Substitutions in a minibinder against a NifU N-terminal domain-containing protein

Target, a NifU N-terminal domain-containing protein from an Anaerolineales bacterium: MSEYIEIEADSSDDPAGGHIRTNLNLTEPGQVEEYRSPEAMEEGSPLAQMLAPIEGLTYLRLDGHNLLVRKEPDMPWHILVGEISAAIKEFFL

Starting binder: MTIQEKLDFYQQFIDIFKEVLKKYREGEVSKERLERLYEFLKNIILYFLRKNRGEPDYKKLVEALRKQLEKNGLSKLAKDVIEELKKDQ

A model of the two together, with the target as the first chain:
């Protein structure tokens, strides 16, 4: 089965989080979806709902092809990126 | 934002679903996987259609999406979406 989804995280020195890019538009054109807590994500788009249970994820903004995420300070960035990538890929494939 | 631009947003997920449906018919994808993606596609469509409910073009957008789904061989999904929208009234 071919992979339809490409995901790339930016290198980030910011301990609070970073950006993840995809080849999909994550919202309707011109719209930004912002979720300031996991509880808000649970009531958001289906993508936000899927990401809401990921440990250490505290903030999510969906803007075009991009996710801006924030995390708990003790959650390693590469672990969070891996969890988000796996969740997105499992959901579509 | 034009109706066509919004339809293009939905088309990316429709294309993914159609490929998964093809693989399911070829025995390469489980029924459970297909059903999960079907529900996701339905929920994405409903979520964003509901956000357009106050827009002047809403009725045109809903009709255009219905035709788009039918053109892509997804008439059952079109019916399911319309039935869910009726529950909001």
């Amino acid at each position: 089965m071919s992979e339809y989804i490409e995901i790339e995280a930016d290198s980030s020195d910011d301990p609070a989080g970073g950006h993840i890019r995809t080849n999909l538009n994550l919202t309707e054109p011109g719209q930004v979806e912002e979720y300031r807590s996991p509880e808000a994500m649970e009531e958001g788009s289906p993508l936000a709902q899927m990401l809401a249970p990921i440990e250490g994820l505290t903030y999510l903004r969906l803007d075009g092809h991009n996710l801006l995420v924030r995390k708990e300070p003790d959650m390693p960035w590469h672990i969070l990126v891996g969890e988000i990538s796996a969740a997105i890929k499992e959901f579509f494939l | 934002m034009t109706i066509q631009e919004k339809l293009d947003f939905y088309q990316q997920f429709i294309d993914i679903f159609k490929e998964v449906l093809k693989k399911y018919r070829e025995g390469e994808v489980s029924k459970e996987r297909l059903e999960r993606l079907y529900e996701f596609l339905k929920n994405i469509i409903l979520y964003f259609l509901r956000k357009n409910r106050g827009e002047p073009d809403y009725k045109k957008l809903v009709e255009a999406l219905r035709k788009q789904l039918e053109k892509n061989g997804l008439s059952k999904l079109a019916k399911d979406v319309i039935e869910e929208l009726k529950k909001d009234q």

The site combined a polar loop, running from target Asn25 to Pro29, with nonpolar surface around target Pro46, Phe91 and Phe92. The binder's first helix met that loop and reached target Phe92 and Tyr4, while its second helix covered the nonpolar surface and extended to target Glu28 and Glu33. All structures and binding outcomes here were predicted by computation, and none was measured.

1. On this prediction, p.Phe9Trp with p.Asn43Ala made binding stronger than in the starting binder. Binder Phe9 had rested against the target's polar loop. Trp9 stayed there, reached target Pro29 and hydrogen-bonded to the backbone of target Asn25 and Thr27. Binder Ala43 touched target Pro46, as asparagine had. Tryptophan's ring NH plausibly suited the exposed backbone, although neither substitution was tested alone. Both were carried forward.

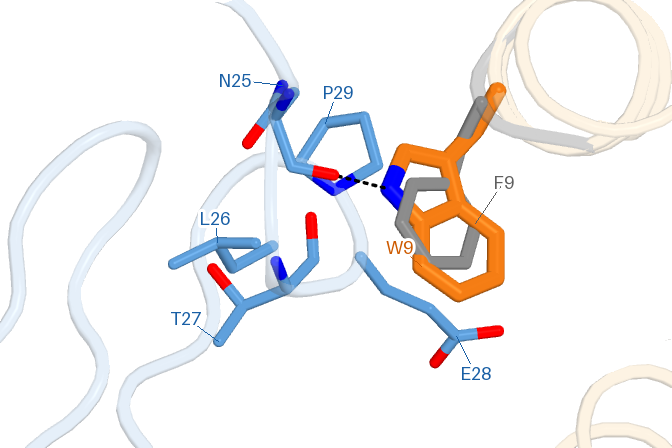
Binder p.Phe9Trp beside target Asn25 to Pro29, with the old side chain gray, the new one orange and target residues blue. Each close-up shows one of several predicted models, with close polar atoms joined by dashes; the text goes by what most predictions agree on, which may be fewer bonds.

2. The p.Phe40Ile, p.Phe48Leu form was predicted to grip the target far less tightly than the best design so far. Binder Phe40 had lain against target Pro46, Phe91 and Phe92, and binder Phe48 against target Glu28. Losing both rings may have undermined the second helix's fit, but the variant could not be placed reliably on the target.

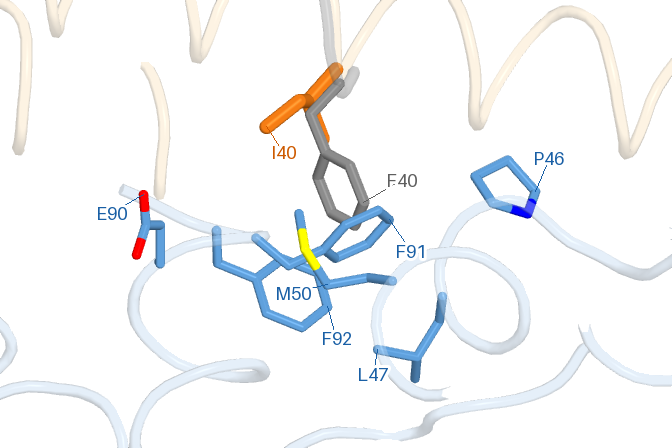
Binder p.Phe40Ile near target Pro46, Phe91 and Phe92.

3. The sequence containing p.Met1Val, p.Lys23Phe and p.Tyr47Thr bound far more loosely in the model. Binder Met1 had touched target Glu28 and Pro29, binder Lys23 had bonded with target Glu3 and Tyr4, and binder Tyr47 had covered target Gly44 to Pro46. No trustworthy complex emerged, so the cost could not be assigned.

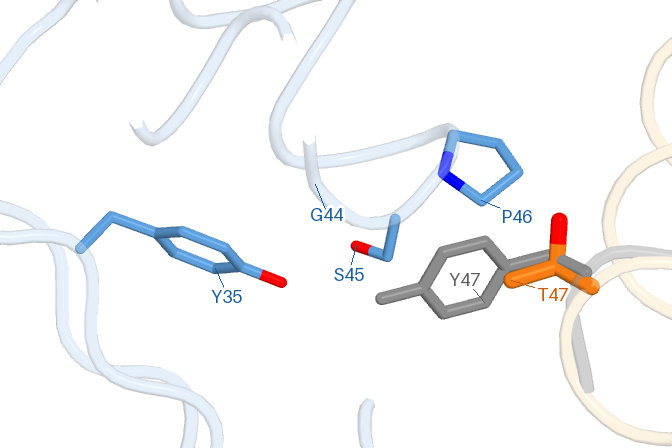
Binder p.Tyr47Thr near target Tyr35, Gly44, Ser45 and Pro46.

4. Together, p.Tyr10Ile, p.Phe13Tyr and p.Phe48Leu compromised predicted affinity. Binder position 10 lost a marginal contact with target Glu28, while binder Tyr13 and Leu48 kept their respective target partners, Phe92 and Glu28. Elsewhere, binder Ile16 left target Leu24. An added hydroxyl in nonpolar surroundings or a missing ring could each have worsened the fit.

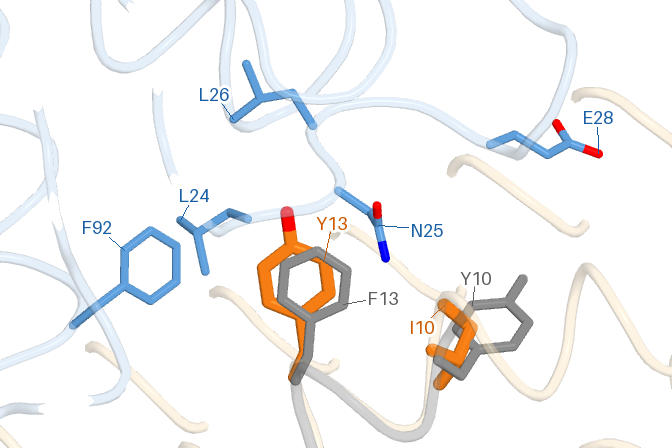
Binder p.Phe13Tyr and p.Tyr10Ile near target Leu24, Glu28 and Phe92.

5. The computed verdict on p.Ile16Phe was reduced binding. Binder Ile16 had nestled against target Leu24 and Phe92, whereas the new ring exchanged Leu24 for target Tyr4. Both side chains are hydrophobic, so isoleucine's compact shape probably made the difference.

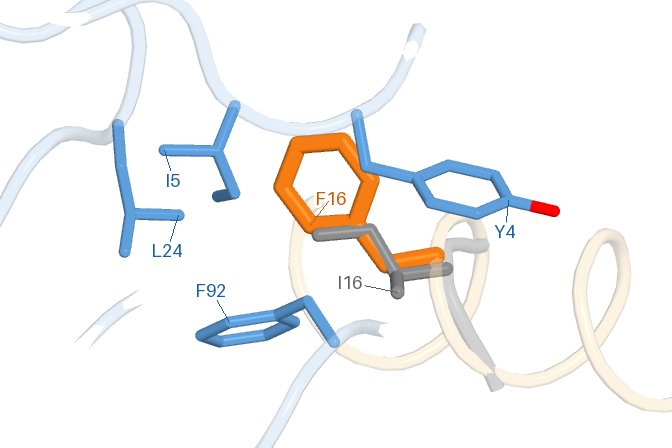
Binder p.Ile16Phe among target Tyr4, Ile5, Leu24 and Phe92.

6. On this prediction, p.Gln12Gly, p.Ile44Val and p.Tyr47Ile made binding much weaker. Binder Gln12 had hydrogen-bonded to the backbone of target Asn25, and binder Ile44 and Tyr47 had both met target Pro46. The new arrangement was too uncertain to interpret, though every substitution removed bulk and glycine tends to destabilize helices.

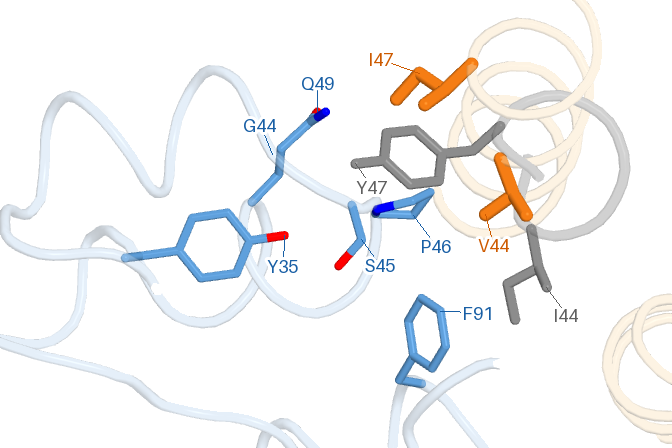
Binder p.Tyr47Ile and p.Ile44Val near target Gly44, Ser45, Pro46 and Phe91.

7. The p.Phe48Met form was expected to hold the target less tightly. Binder Met48 still touched target Glu28, although binder Met1 no longer did. As with the leucine variants, the result suggested that a flat, rigid ring served position 48 better than an aliphatic chain.

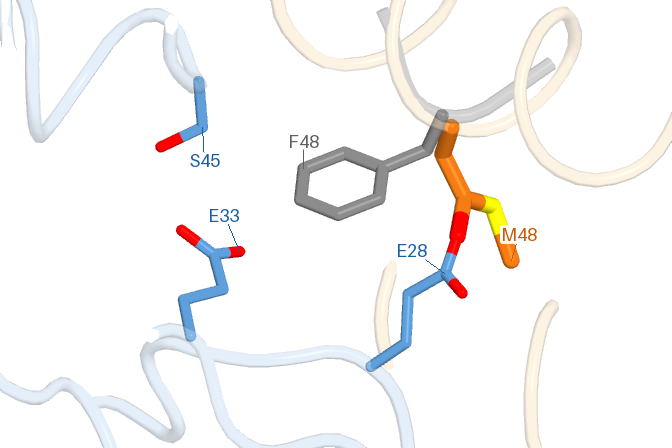
Binder p.Phe48Met near target Glu28, Glu33 and Ser45.

8. The sequence containing p.Asn52His bound more tightly in the model. Binder His52 preserved asparagine's hydrogen bond to target Glu28 and also lay against that residue, while binder Phe48 gained contact with target Glu33. The imidazole ring apparently added surface without sacrificing polarity. This variant became the best design so far.

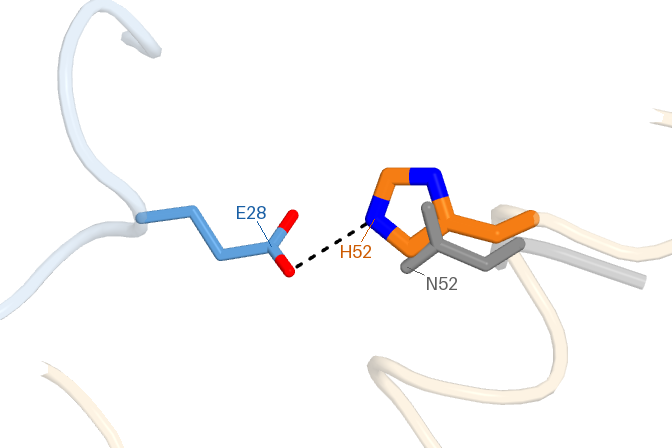
Binder p.Asn52His beside target Glu28.

9. The p.Glu19Asn substitution left predicted affinity about the same. Like glutamate, binder Asn19 touched and hydrogen-bonded to target Tyr4, suggesting that the negative charge was dispensable. The substitution was not kept.

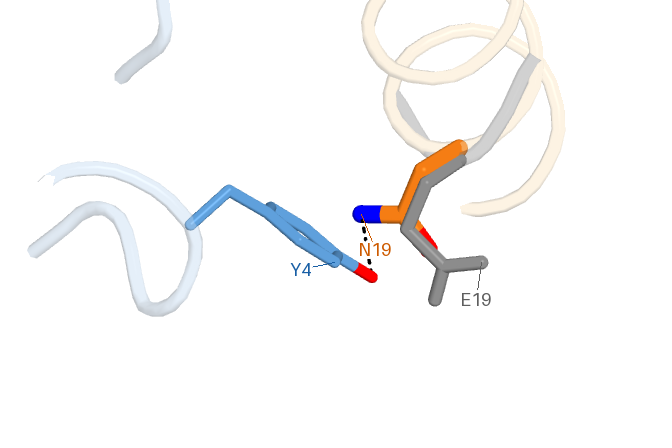
Binder p.Glu19Asn beside target Tyr4.

10. For p.Arg36Met, the computed verdict was reduced binding. Either side chain only grazed target Phe91, and the sole recognizable loss was between binder Phe40 and target Leu47. These contacts did not readily explain the result.

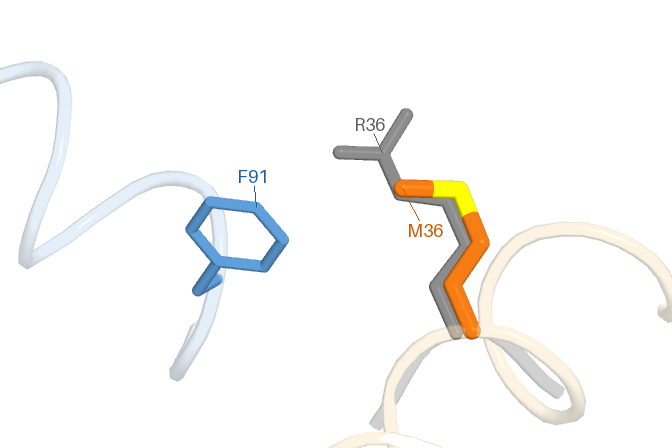
Binder p.Arg36Met near target Phe91.

11. On this prediction, p.Lys6Ala with p.Phe48Tyr made binding much stronger. Binder Tyr48 retained the ring's contacts with target Glu28, Glu33 and Ser45 and added a hydrogen bond to Glu33. Binder Ala6 gave up lysine's faint contact with target Glu28. A hydroxyl donating to a carboxylate offered the likeliest explanation, but the two effects were not separated. Both substitutions were carried forward.

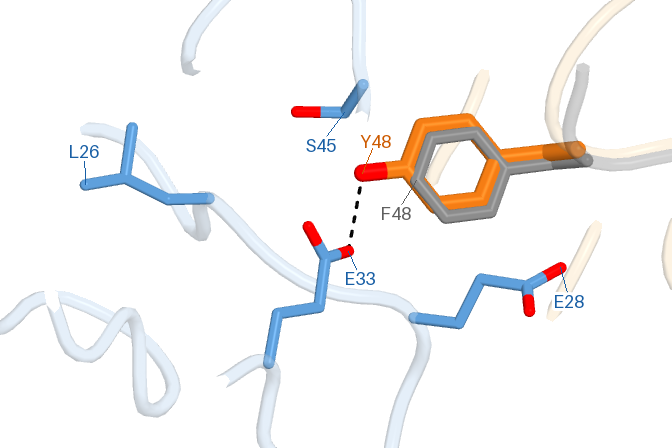
Binder p.Phe48Tyr among target Leu26, Glu28, Glu33 and Ser45.

12. The p.Phe13Val form was predicted to grip far less tightly than the best design so far. Binder Phe13 had pressed against target Phe92, whereas valine made no lasting contact. Binder Tyr48 also lost its packing against target Glu33 and Ser45. Valine seemed too short to span the gap, with consequences across the interface.

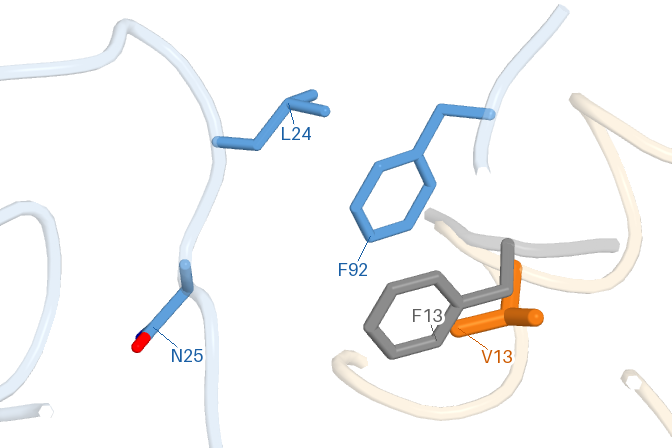
Binder p.Phe13Val near target Leu24, Asn25 and Phe92.

13. The sequence containing p.Met1Tyr, p.Phe13Arg and p.Ile16Glu bound far more loosely in the model. Binder Tyr1 only brushed target Pro29, while binder Arg13 still met target Phe92 and bonded to the backbone of target Asn25. Binder Glu16 lost isoleucine's contacts with target Tyr4 and Leu24 and scarcely reached Phe92. Placing charges against this nonpolar patch probably cost more than the new polar bonds repaid.

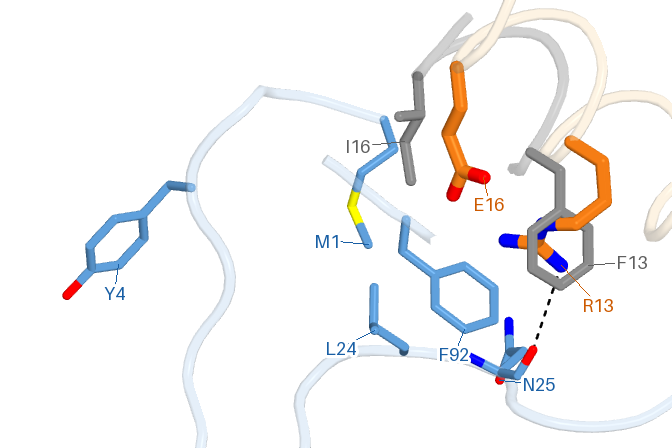
Binder p.Ile16Glu and p.Phe13Arg near target Tyr4, Leu24, Asn25 and Phe92.

14. The pair p.Met1Ser and p.Phe40Ala spared predicted affinity without improving it. Binder Ser1 let go of target Glu28 and Pro29, and binder Ala40 lost target Met50 while keeping Phe91. Neither large side chain appeared essential, but the best design so far was retained.

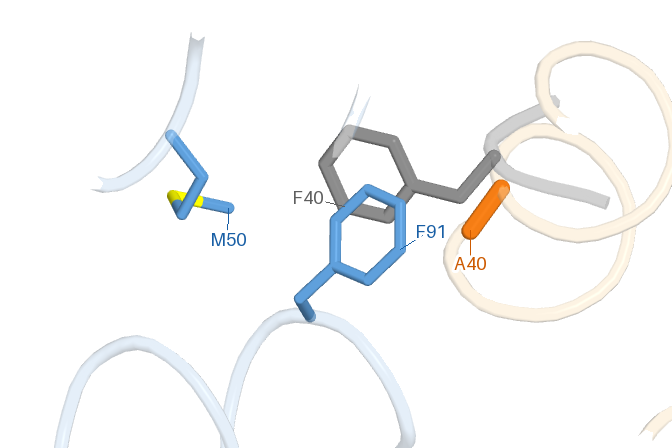
Binder p.Phe40Ala near target Met50 and Phe91.

15. The computed verdict on p.Lys23Arg, p.Leu37Ala and p.Phe40Ala was improved binding. Yet each position lost contact: binder Arg23 left target Glu3 and Tyr4, binder Ala37 hardly reached target Phe92, and binder Ala40 kept only target Phe91. Binder Arg36, however, gained a hydrogen bond to the backbone of target Glu90. Smaller side chains may have let the second helix settle differently, though no single substitution could be credited. All three were carried forward.

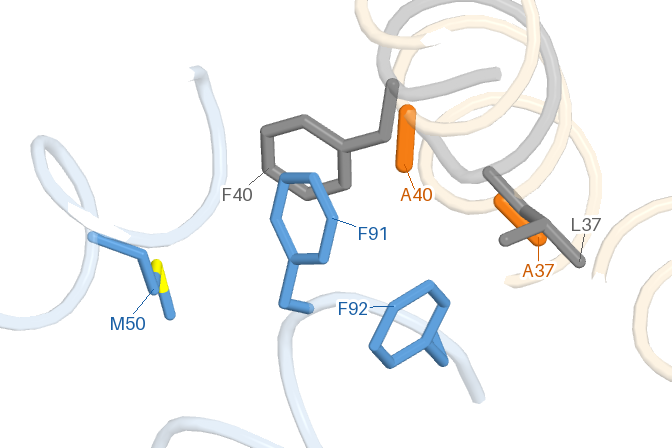
Binder p.Phe40Ala and p.Leu37Ala near target Met50, Phe91 and Phe92.

16. On this prediction, p.Glu19Gln with p.Tyr48Ile made binding much weaker. Binder Gln19 touched target Tyr4 without the former hydrogen bond. Binder Ile48 kept target Glu28 but lost Ser45 and Glu33, including the bond to the latter. Given the earlier behavior of both positions, removing tyrosine was the more probable cause.

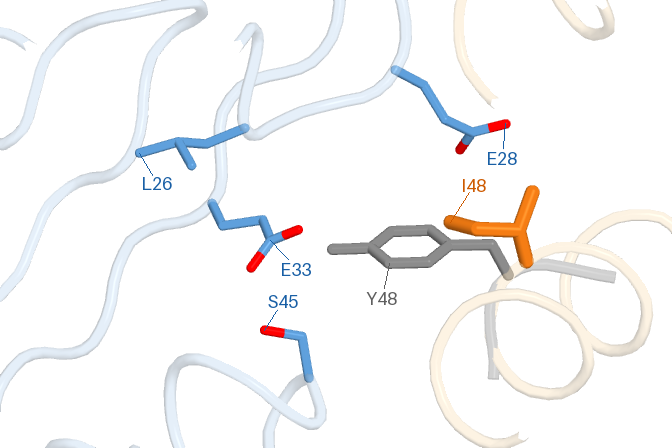
Binder p.Tyr48Ile among target Leu26, Glu28, Glu33 and Ser45.

17. The p.Glu19Ser form was predicted to hold the target about as tightly as the best design so far. Binder Ser19 stayed against target Tyr4 but no longer hydrogen-bonded to it, and binder Arg36 lost its bond to the backbone of target Glu90. Neither bond therefore seemed decisive. Glutamate was retained.

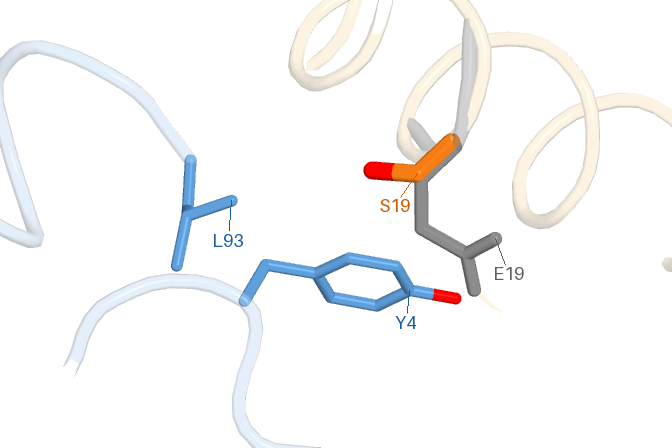
Binder p.Glu19Ser near target Tyr4 and Leu93.

18. The sequence containing p.Glu5Ile, p.Ile16Phe and p.Arg36Tyr bound more loosely in the model. Binder Ile5 settled against target Pro29, and binder Phe16 added target Glu3, Tyr4, Ile5 and Leu93 to isoleucine's partners. However, binder Tyr36 traded arginine's salt bridge and hydrogen bond with target Glu90 for contact with target Phe91, and binder Asp15 approached the like-charged target Glu3. The broader packing apparently failed to offset poorer charge pairing or fit.

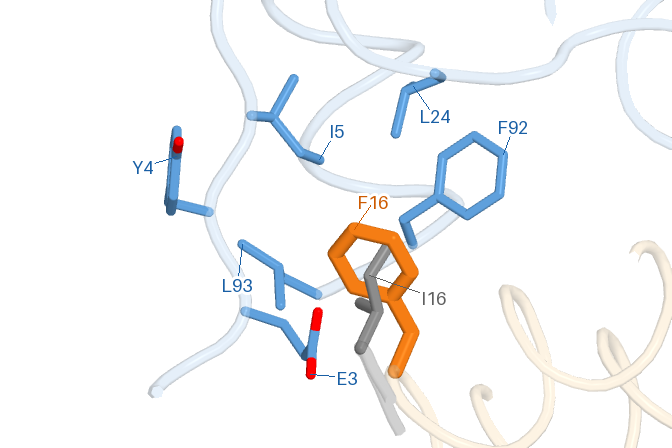
Binder p.Ile16Phe among target Glu3, Tyr4, Ile5, Leu24, Phe92 and Leu93.

The best design overall was variant 15, which carried p.Lys6Ala, p.Phe9Trp, p.Lys23Arg, p.Leu37Ala, p.Phe40Ala, p.Asn43Ala, p.Phe48Tyr and p.Asn52His. It was predicted to bind far better than the starting binder, with a confidently modeled interface.

Final binder: MTIQEALDWYQQFIDIFKEVLKRYREGEVSKERLERAYEALKAIILYYLRKHRGEPDYKKLVEALRKQLEKNGLSKLAKDVIEELKKDQ

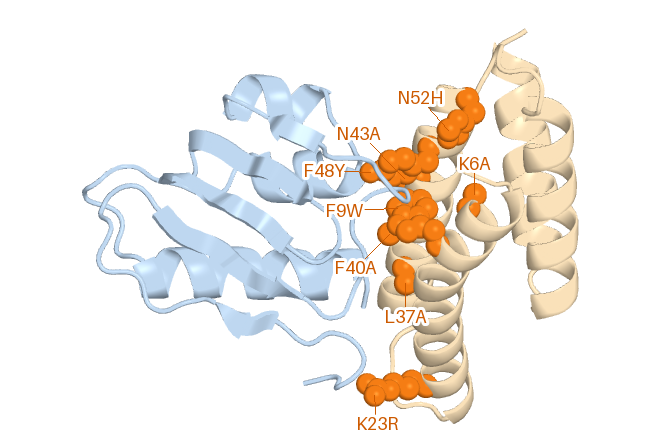
The whole final complex, with the target pale blue, the binder pale orange and side chains that differ from the start as orange spheres.

Along the target's polar surface, the predictions favored rings that could both pack and hydrogen-bond: binder Trp9 against the backbone of target Asn25 and Thr27, binder Tyr48 against target Glu33, and binder His52 against target Glu28. Of these, only histidine was introduced alone. Around target Phe92 and Leu24, they favored nonpolar side chains of matching shape, namely binder Phe13 and Ile16. They also supported keeping binder Arg36 near target Glu90 and, on evidence from combined substitutions only, binder Gln12 at target Asn25 and binder Ile44 and Tyr47 over target Pro46.

Alanine was accommodated at binder positions 37, 40 and 43, and position 19 accepted smaller polar residues. The predictions argued against aliphatic side chains at binder position 48, a small one at 13, phenylalanine at 16, and probably charges at 13 and 16. Overall, they favored matching shape and polarity over simply touching more of the target.